# Reviewing a minibinder against the sarcosine oxidase gamma subunit

An aspartate sits in a loop of the *Pseudovibrio* sarcosine oxidase gamma subunit, at a site that also offers a proline, several serines and a group of glutamates. The starting design, a 70-residue minibinder, meets this surface with its first and third helices. All structures and binding outcomes described here are computed predictions, and none has been measured.

Target sequence: MAFNTTVETLPAMGRFSLRCKRENTVAMSKALGFELPSSISELVRSGNVTALKLGPDEWMLTCPMDGRAKIKEALAAVYADAVHSLTEVSSREVSIRVSGPEAEELLSTSCPRNLRELTVGRGVRTIFDSVQVILTREEQDQFRLDVWRSFVPHVVGLLSVATKEFECGL

Starting binder: GPSEEELEAIEEHREGIEELIEEAEDPELKQEMIEVYENVDNYSLSKLIALYRDFRRGERRYRRRQRRRQ

In silico complex, binder last:
Amino acid sequence: MAFNTTVETLPAMGRFSLRCKRENTVAMSKALGFELPSSISELVRSGNVTALKLGPDEWMLTCPMDGRAKIKEALAAVYADAVHSLTEVSSREVSIRVSGPEAEELLSTSCPRNLRELTVGRGVRTIFDSVQVILTREEQDQFRLDVWRSFVPHVVGLLSVATKEFECGL
Amino acid sequence: GPSEEELEAIEEHREGIEELIEEAEDPELKQEMIEVYENVDNYSLSKLIALYRDFRRGERRYRRRQRRRQ
């Protein structure tokens, strides 16, 4: 069966690290206009905005670049009543999408986590080779890696080598 | 000593090798995986990364050869 998996660097997008105590989560959700995920590793999508719960009090938000101001303004408006931390990290990370029937196996060459357990709609902090990444399963055969910009050439290079090995039947 | 991030990476690789042992089909590779797993503290992170990758490649090649022999 022919190898048919693609690796694509995605365009720039807005990215925020949101932190707040549990009691302020409802206010954050109201300000954002959607319910933040309550379970660690859960990904929620509302229109062009996503929220991934990475820890007890932490979410990573993504949006289109032109949606950044709306998120900042909405959360600033509730800060006095619901203390939180919102840090824009848009320029820090790049998203890489890996899609196709062998995407999981391709990623597994450098990610030791059991990716069969990472079900659709979930994402985690993990490692890819020696690099910390956020890995999300967007669809059954579609994953996203969020990688610090300086490590992108390394991660893409590893994926390229693995792709060539798979294409040659290695 | 190693950073918190390095320790987490080592543990993730230890767990990854354990899973490879459970799924291994090549008896020679399985024995090598077990020896690495039982001695994981003797390896640097960079060595564990390389071994893990080699184990996955070896199992993929072994399974392909076994299918073609049938």

Each step makes one mutation in the binder and is judged against the best design so far. Only mutations that improve on that design are carried forward.

## Step 1: Ile49→Glu

Binder Ile49, on helix 3, rests against the target's loop aspartate, Asp129, and its neighbour Ser130. Glutamate here likely makes a far poorer binder than the starting design. No reliable bound arrangement emerges, plausibly because the mutation replaces a nonpolar contact with a negative charge beside another negative charge.

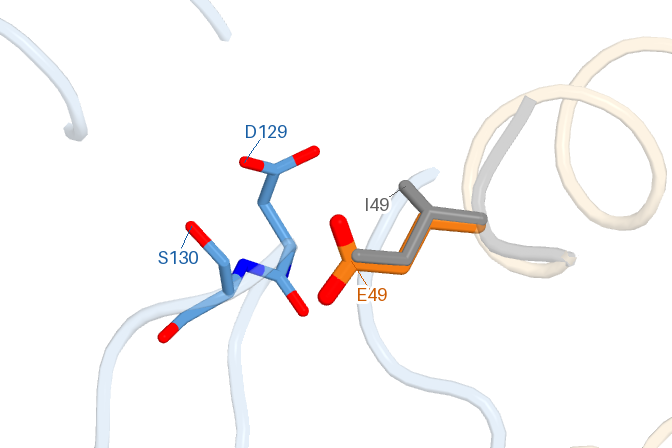
Ile49→Glu laid onto the earlier design's pose, with the old side chain gray, the new one orange, and target Asp129 and Ser130 blue. Dashes in these pictures mark polar contacts in a single prediction; the discussion ignores those that don't recur across predictions.

## Step 2: Arg60→Phe

Further along helix 3, binder Arg60 forms a salt bridge with target Glu165, lies against Phe166 and Leu170, and hydrogen-bonds to the Leu170 backbone. In silico, the Arg60→Phe variant's affinity declines relative to the starting design. Its placement on the target is uncertain. A ring could suit the nonpolar neighbours, but it cannot replace arginine's polar interactions.

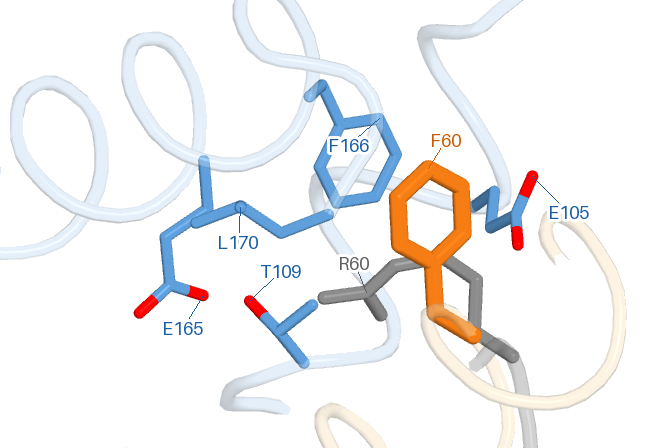
Arg60→Phe near target Glu165, Phe166 and Leu170.

## Step 3: Arg53→Glu

Binder Arg53, also on helix 3, hydrogen-bonds to target Ser110 and pairs with the charge of Asp129. With Arg53→Glu, the binder likely ranks far below the starting design. The complex cannot be modelled with confidence. Reversing the charge probably turns attraction to Asp129 into repulsion.

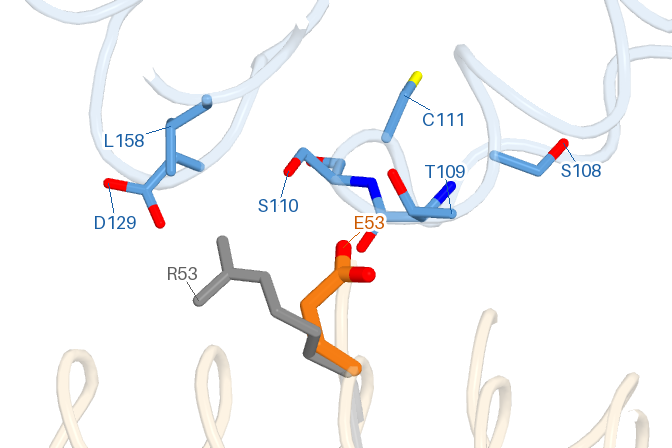
Arg53→Glu laid onto the earlier design's pose, near target Ser110 and Asp129.

## Step 4: His13→Lys

On helix 1, binder His13 leans on target Pro112. When it becomes lysine, predicted binding suffers greatly. There is no dependable pose to inspect, but a flexible, charged side chain may be a poor partner for the nonpolar proline ring.

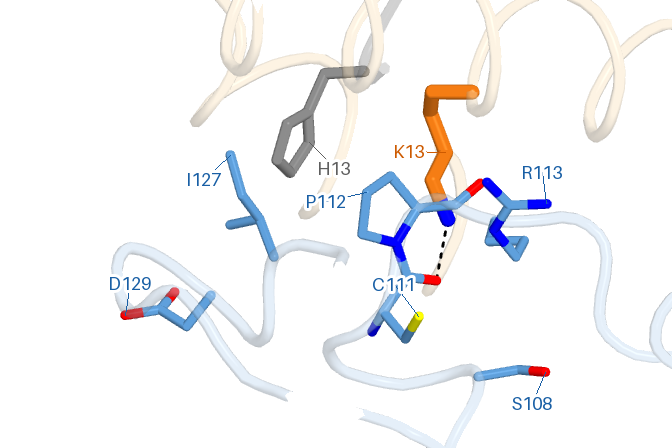
His13→Lys near target Pro112, Arg113 and Ile127.

## Step 5: Arg53→His

Histidine replaces binder Arg53, the partner of target Ser110 and Asp129. Where this mutation is made, the binder's expected affinity falls steeply, and no clear binding mode is found. Histidine is shorter and mostly neutral, so it probably cannot supply the same charge pairing.

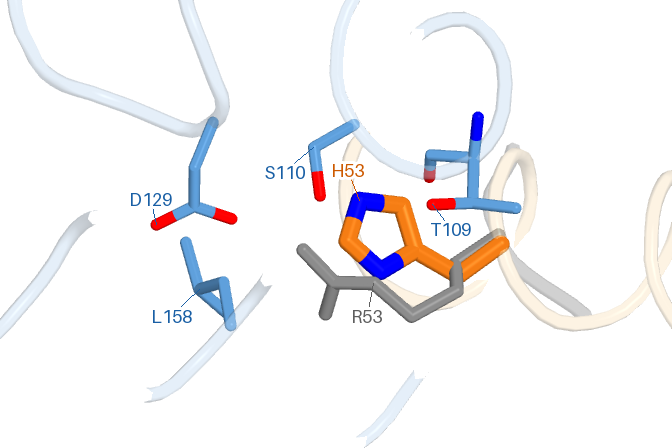
Arg53→His beside target Thr109, Ser110 and Asp129.

## Step 6: Arg60→Lys

This mutation keeps the positive charge with which binder Arg60 meets target Glu165, beside Phe166 and Leu170. Arg60→Lys likely gives a much poorer binder than the starting design, and its docking is unresolved. Charge alone seems insufficient here. Arginine's longer reach and flat guanidinium group may be what let it combine packing with hydrogen bonding.

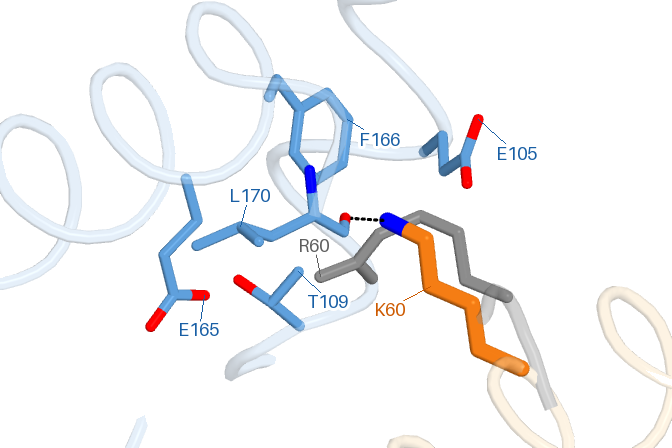
Arg60→Lys among target Glu105, Glu165, Phe166 and Leu170.

## Step 7: His13→Val

Valine takes the place of binder His13 against target Pro112. In silico, this variant's affinity is on par with the starting design, which is retained. Valine keeps the proline contact, and elsewhere binder Arg60 gains a salt bridge with target Glu105. A small nonpolar group apparently does histidine's job about equally well.

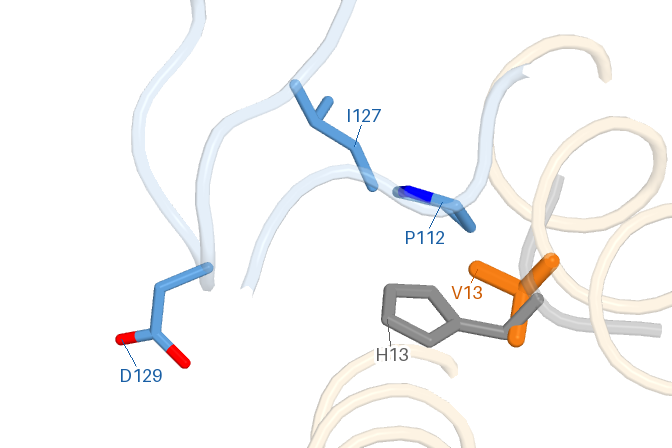
His13→Val near target Pro112, Ile127 and Asp129.

## Step 8: Arg53→Lys

Binder Arg53, which links target Ser110 and Asp129, becomes lysine. With this mutation, the binder likely ranks above the starting design, and it becomes the best design so far. Lys53 keeps the Asp129 salt bridge but gives up the Ser110 hydrogen bond, while binder Arg60 gains a salt bridge with target Glu102. A slimmer cation may let helix 3 settle more favorably.

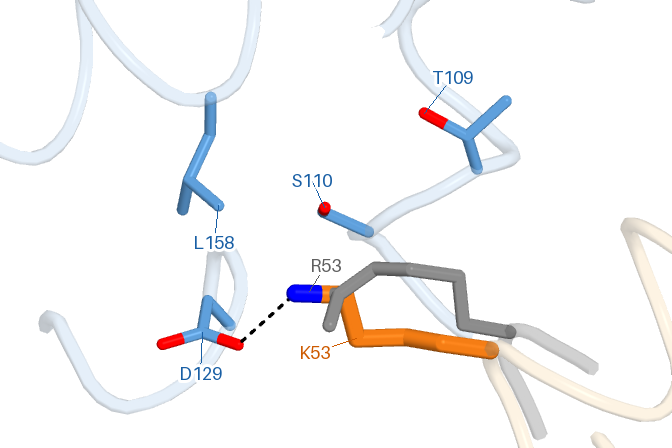
Arg53→Lys beside target Ser110 and Asp129.

## Step 9: Arg60→Phe

In the Lys53 design, binder Arg60 pairs with target Glu102 and Glu105 while still engaging Phe166 and Leu170. With phenylalanine in its place, modelled binding suffers badly. The ring contacts Glu105 and Phe166, but the salt bridges and Leu170 contacts disappear, and binder Arg64 lets go of target Gly169. New contacts from binder Arg56 to target Ser108 and Thr109 apparently cannot make up for these losses.

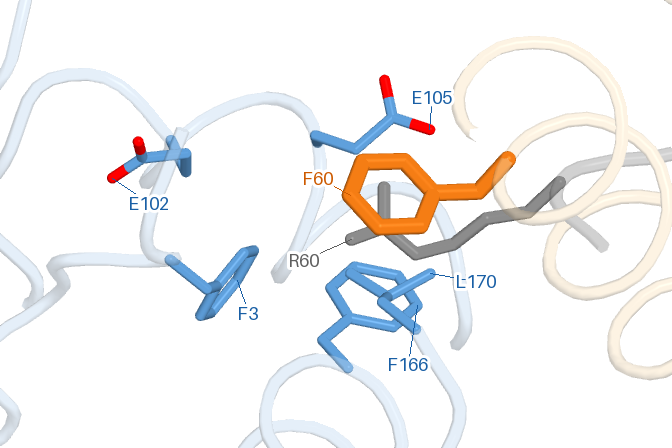
Arg60→Phe among target Glu102, Glu105, Phe166 and Leu170.

## Step 10: Arg57→Ala

Binder Arg57, on helix 3, forms a salt bridge with target Glu165. Where it is trimmed to alanine, predicted affinity is preserved, and the best design so far keeps its arginine. Ala57 makes no lasting contact with the target, which suggests that this salt bridge contributes little.

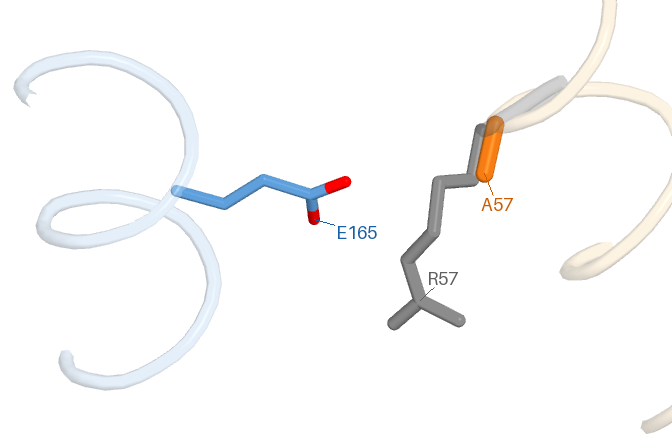
Arg57→Ala with target Glu165.

## Step 11: Lys53→Gln

Glutamine replaces binder Lys53, the salt-bridge partner of target Asp129. The result is likely a far poorer binder than the best design so far, with no trustworthy model of the complex. Glutamine can donate hydrogen bonds but is neutral, which again points to a need for positive charge here.

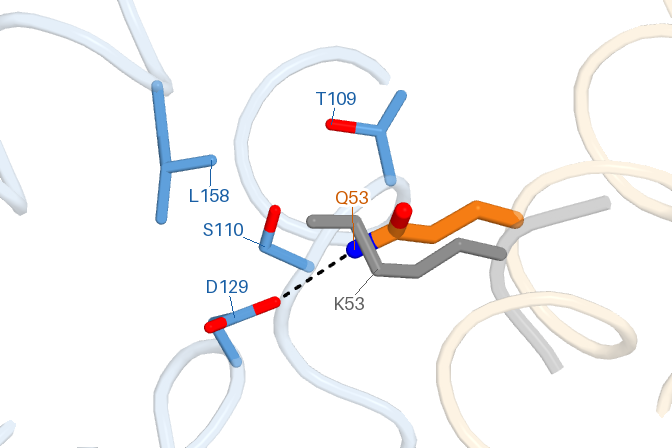
Lys53→Gln near target Ser110, Asp129 and Leu158.

## Step 12: Ile49→His

Binder Ile49, lying against target Asp129 and Ser130, becomes histidine. In silico, affinity declines sharply relative to the best design so far. The variant finds no convincing position on the target. A polar ring may fit this loop less well than isoleucine's branched hydrocarbon does.

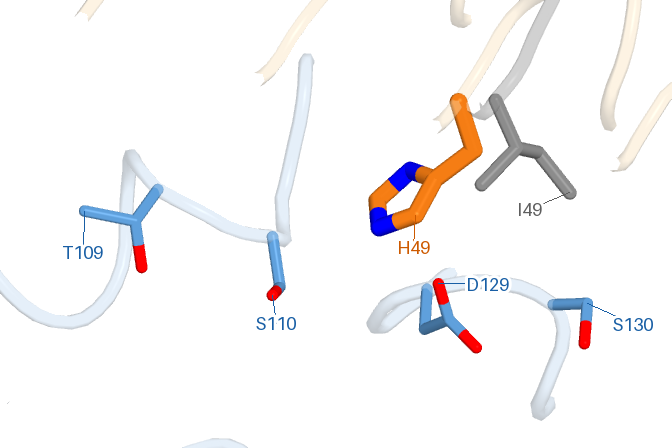
Ile49→His near target Asp129 and Ser130.

## Step 13: His13→Tyr

Binder His13 now touches both Pro112 and Ile127 of the target. With His13→Tyr, the binder likely ranks above the best design so far, and the mutation is carried forward with Lys53. Tyrosine keeps both contacts and adds hydrogen bonds to the backbone of target Ser110 and Asp129. Since valine's packing only matched histidine, these added bonds are a plausible source of the gain.

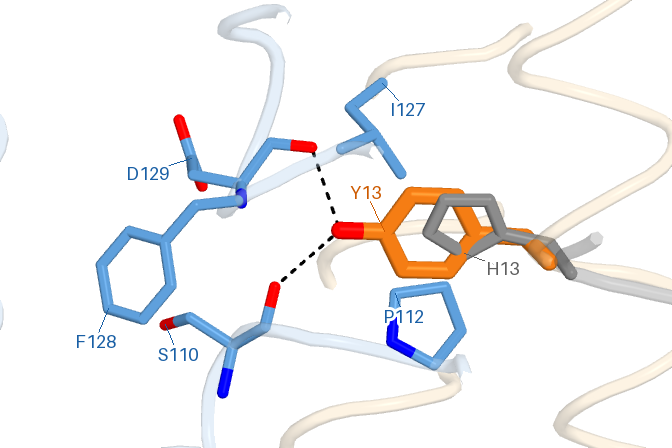
His13→Tyr among target Ser110, Pro112, Ile127 and Asp129.

## Step 14: Glu19→Asn

Binder Glu19, on helix 1, touches and hydrogen-bonds to target Asn114 and forms a salt bridge with Arg116. When it becomes asparagine, predicted binding improves, so Asn19 joins Tyr13 and Lys53 in the best design so far. Asn19 keeps only the packing against Asn114, and the contacts do not explain the gain.

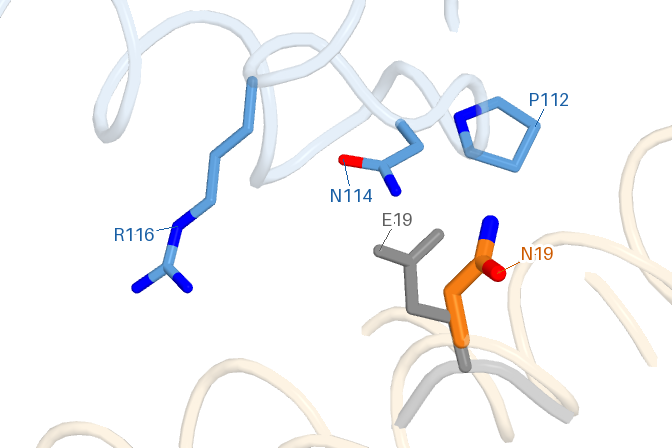
Glu19→Asn near target Asn114 and Arg116.

## Step 15: Lys53→His

Binder Lys53 now lies along target Ser110 and Asp129, still paired with the aspartate's charge. Where Lys53→His is made, computed affinity drops a long way. Histidine touches Ser110 and hydrogen-bonds to Asp129 and to the backbone of target Thr109, but the salt bridge is gone. Hydrogen bonds appear to be a poor substitute for it.

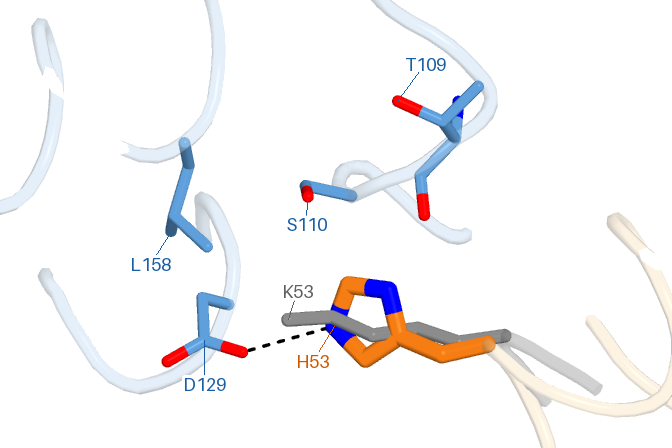
Lys53→His beside target Thr109, Ser110 and Asp129.

## Step 16: Ala9→Leu

Binder Ala9, on helix 1, only grazes target Ile127. Leucine here likely makes a poorer binder than the best design so far. It does pack against Ile127, and binder Arg56 gains a hydrogen bond to the target's Ser108 backbone. However, binder Glu12 loses its salt bridge with target Arg113 and its contacts with Thr126. The extra bulk may push this part of the helix out of position.

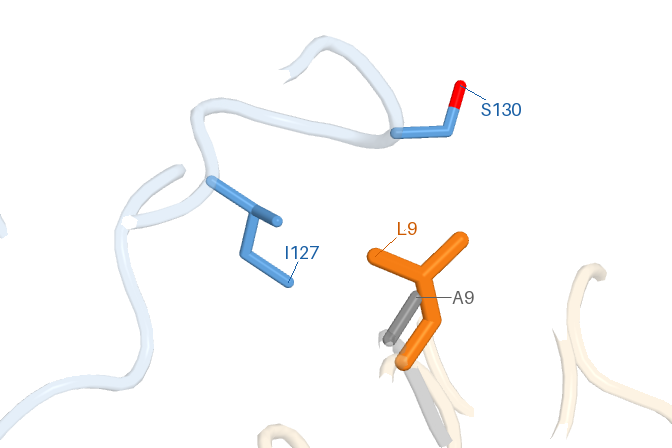
Ala9→Leu near target Ile127 and Ser130.

## Step 17: Ile49→Ser

Serine replaces binder Ile49 against target Asp129 and Ser130. In silico, this variant's affinity declines relative to the best design so far. Ser49 touches and hydrogen-bonds to Asp129 but no longer reaches Ser130. Some contacts form elsewhere, including binder Leu45 with Ser130, while binder Tyr13 and Lys53 lose theirs with target Ser110, and binder Asn19 leaves target Asn114. Isoleucine's nonpolar bulk may help seat both helices.

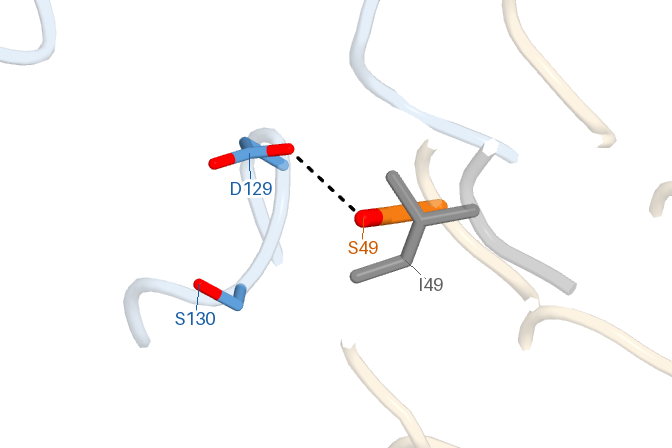
Ile49→Ser with target Asp129 and Ser130.

## Step 18: Lys53→Arg

This mutation restores the original residue at binder position 53, where lysine contacts target Ser110 and Asp129. With arginine back, the binder likely ranks below the best design so far. Arg53 keeps the salt bridge and regains the Ser110 hydrogen bond. Binder Arg60 trades target Glu102 for Glu165, and binder Arg64 touches target Leu170. As in step 8, the choice of cation seems to affect how the far end of helix 3 sits.

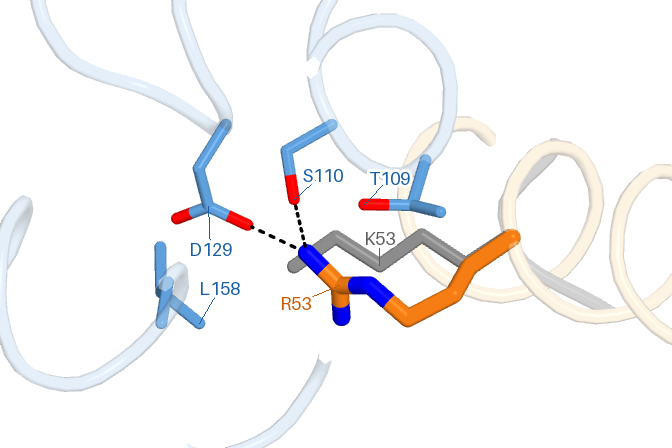
Lys53→Arg beside target Ser110 and Asp129.

## Step 19: Tyr52→Val

Binder Tyr52, on helix 3, presses against target Cys111 and Pro112 and hydrogen-bonds to the backbone of Ser108 and Cys111. When it becomes valine, predicted binding suffers severely. Val52 has no stable hold on the target, probably because it is too short and lacks a hydroxyl.

Binder Arg56 and Arg60 also lose their salt bridges with target Glu105 and Glu102, and binder Tyr13 loses its bond to target Ser110. New hydrogen bonds from binder Glu23 and Arg56 apparently fail to compensate.

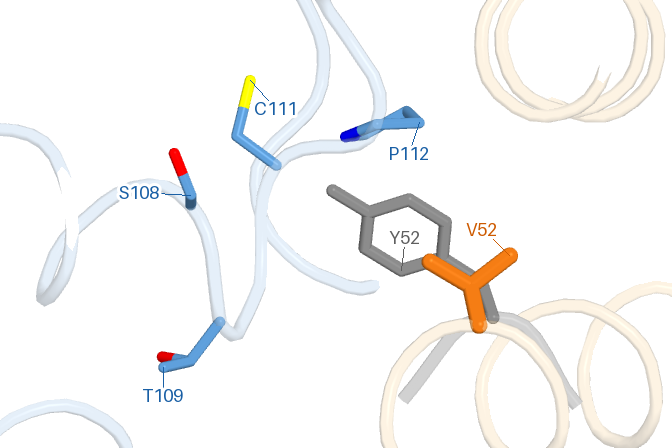
Tyr52→Val near target Ser108, Cys111 and Pro112.

## The resulting design

The best design overall carries His13→Tyr, Glu19→Asn and Arg53→Lys. It is predicted to bind far better than the starting design, and its interface is modelled with confidence.

Final binder: GPSEEELEAIEEYREGIENLIEEAEDPELKQEMIEVYENVDNYSLSKLIALYKDFRRGERRYRRRQRRRQ

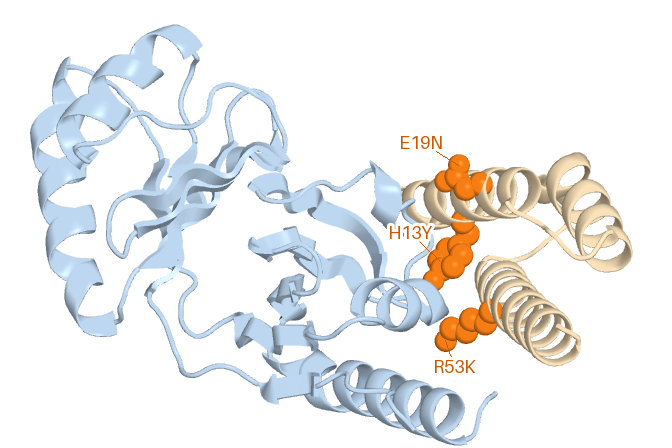
The whole final complex, with the target pale blue, the binder pale orange, and the side chains of His13→Tyr, Glu19→Asn and Arg53→Lys as orange spheres.

## What this target wants from a binder

Around target Asp129, the predictions favor a positive charge with a nonpolar neighbour. At binder position 53, lysine does best and arginine comes next, while glutamate, glutamine and histidine are very costly. At position 49, isoleucine is preferred to serine and strongly preferred to glutamate or histidine.

Around target Pro112, they favor tyrosines at binder positions 13 and 52, each combining ring packing with hydrogen bonds to the target backbone. Valine matches histidine at position 13, but lysine there and valine at position 52 are best avoided.

At binder position 60, they favor arginine, which reaches both the target's glutamates and its Phe166 and Leu170. Neither lysine nor phenylalanine stands in for it.

Elsewhere on the binder, the predictions prefer alanine to leucine at position 9 and asparagine to glutamate at position 19, and they accept alanine at position 57. Salt bridges therefore appear unequal in value: those from positions 53 and 60 look worth protecting, while those from positions 19 and 57 can be given up with no predicted loss of affinity.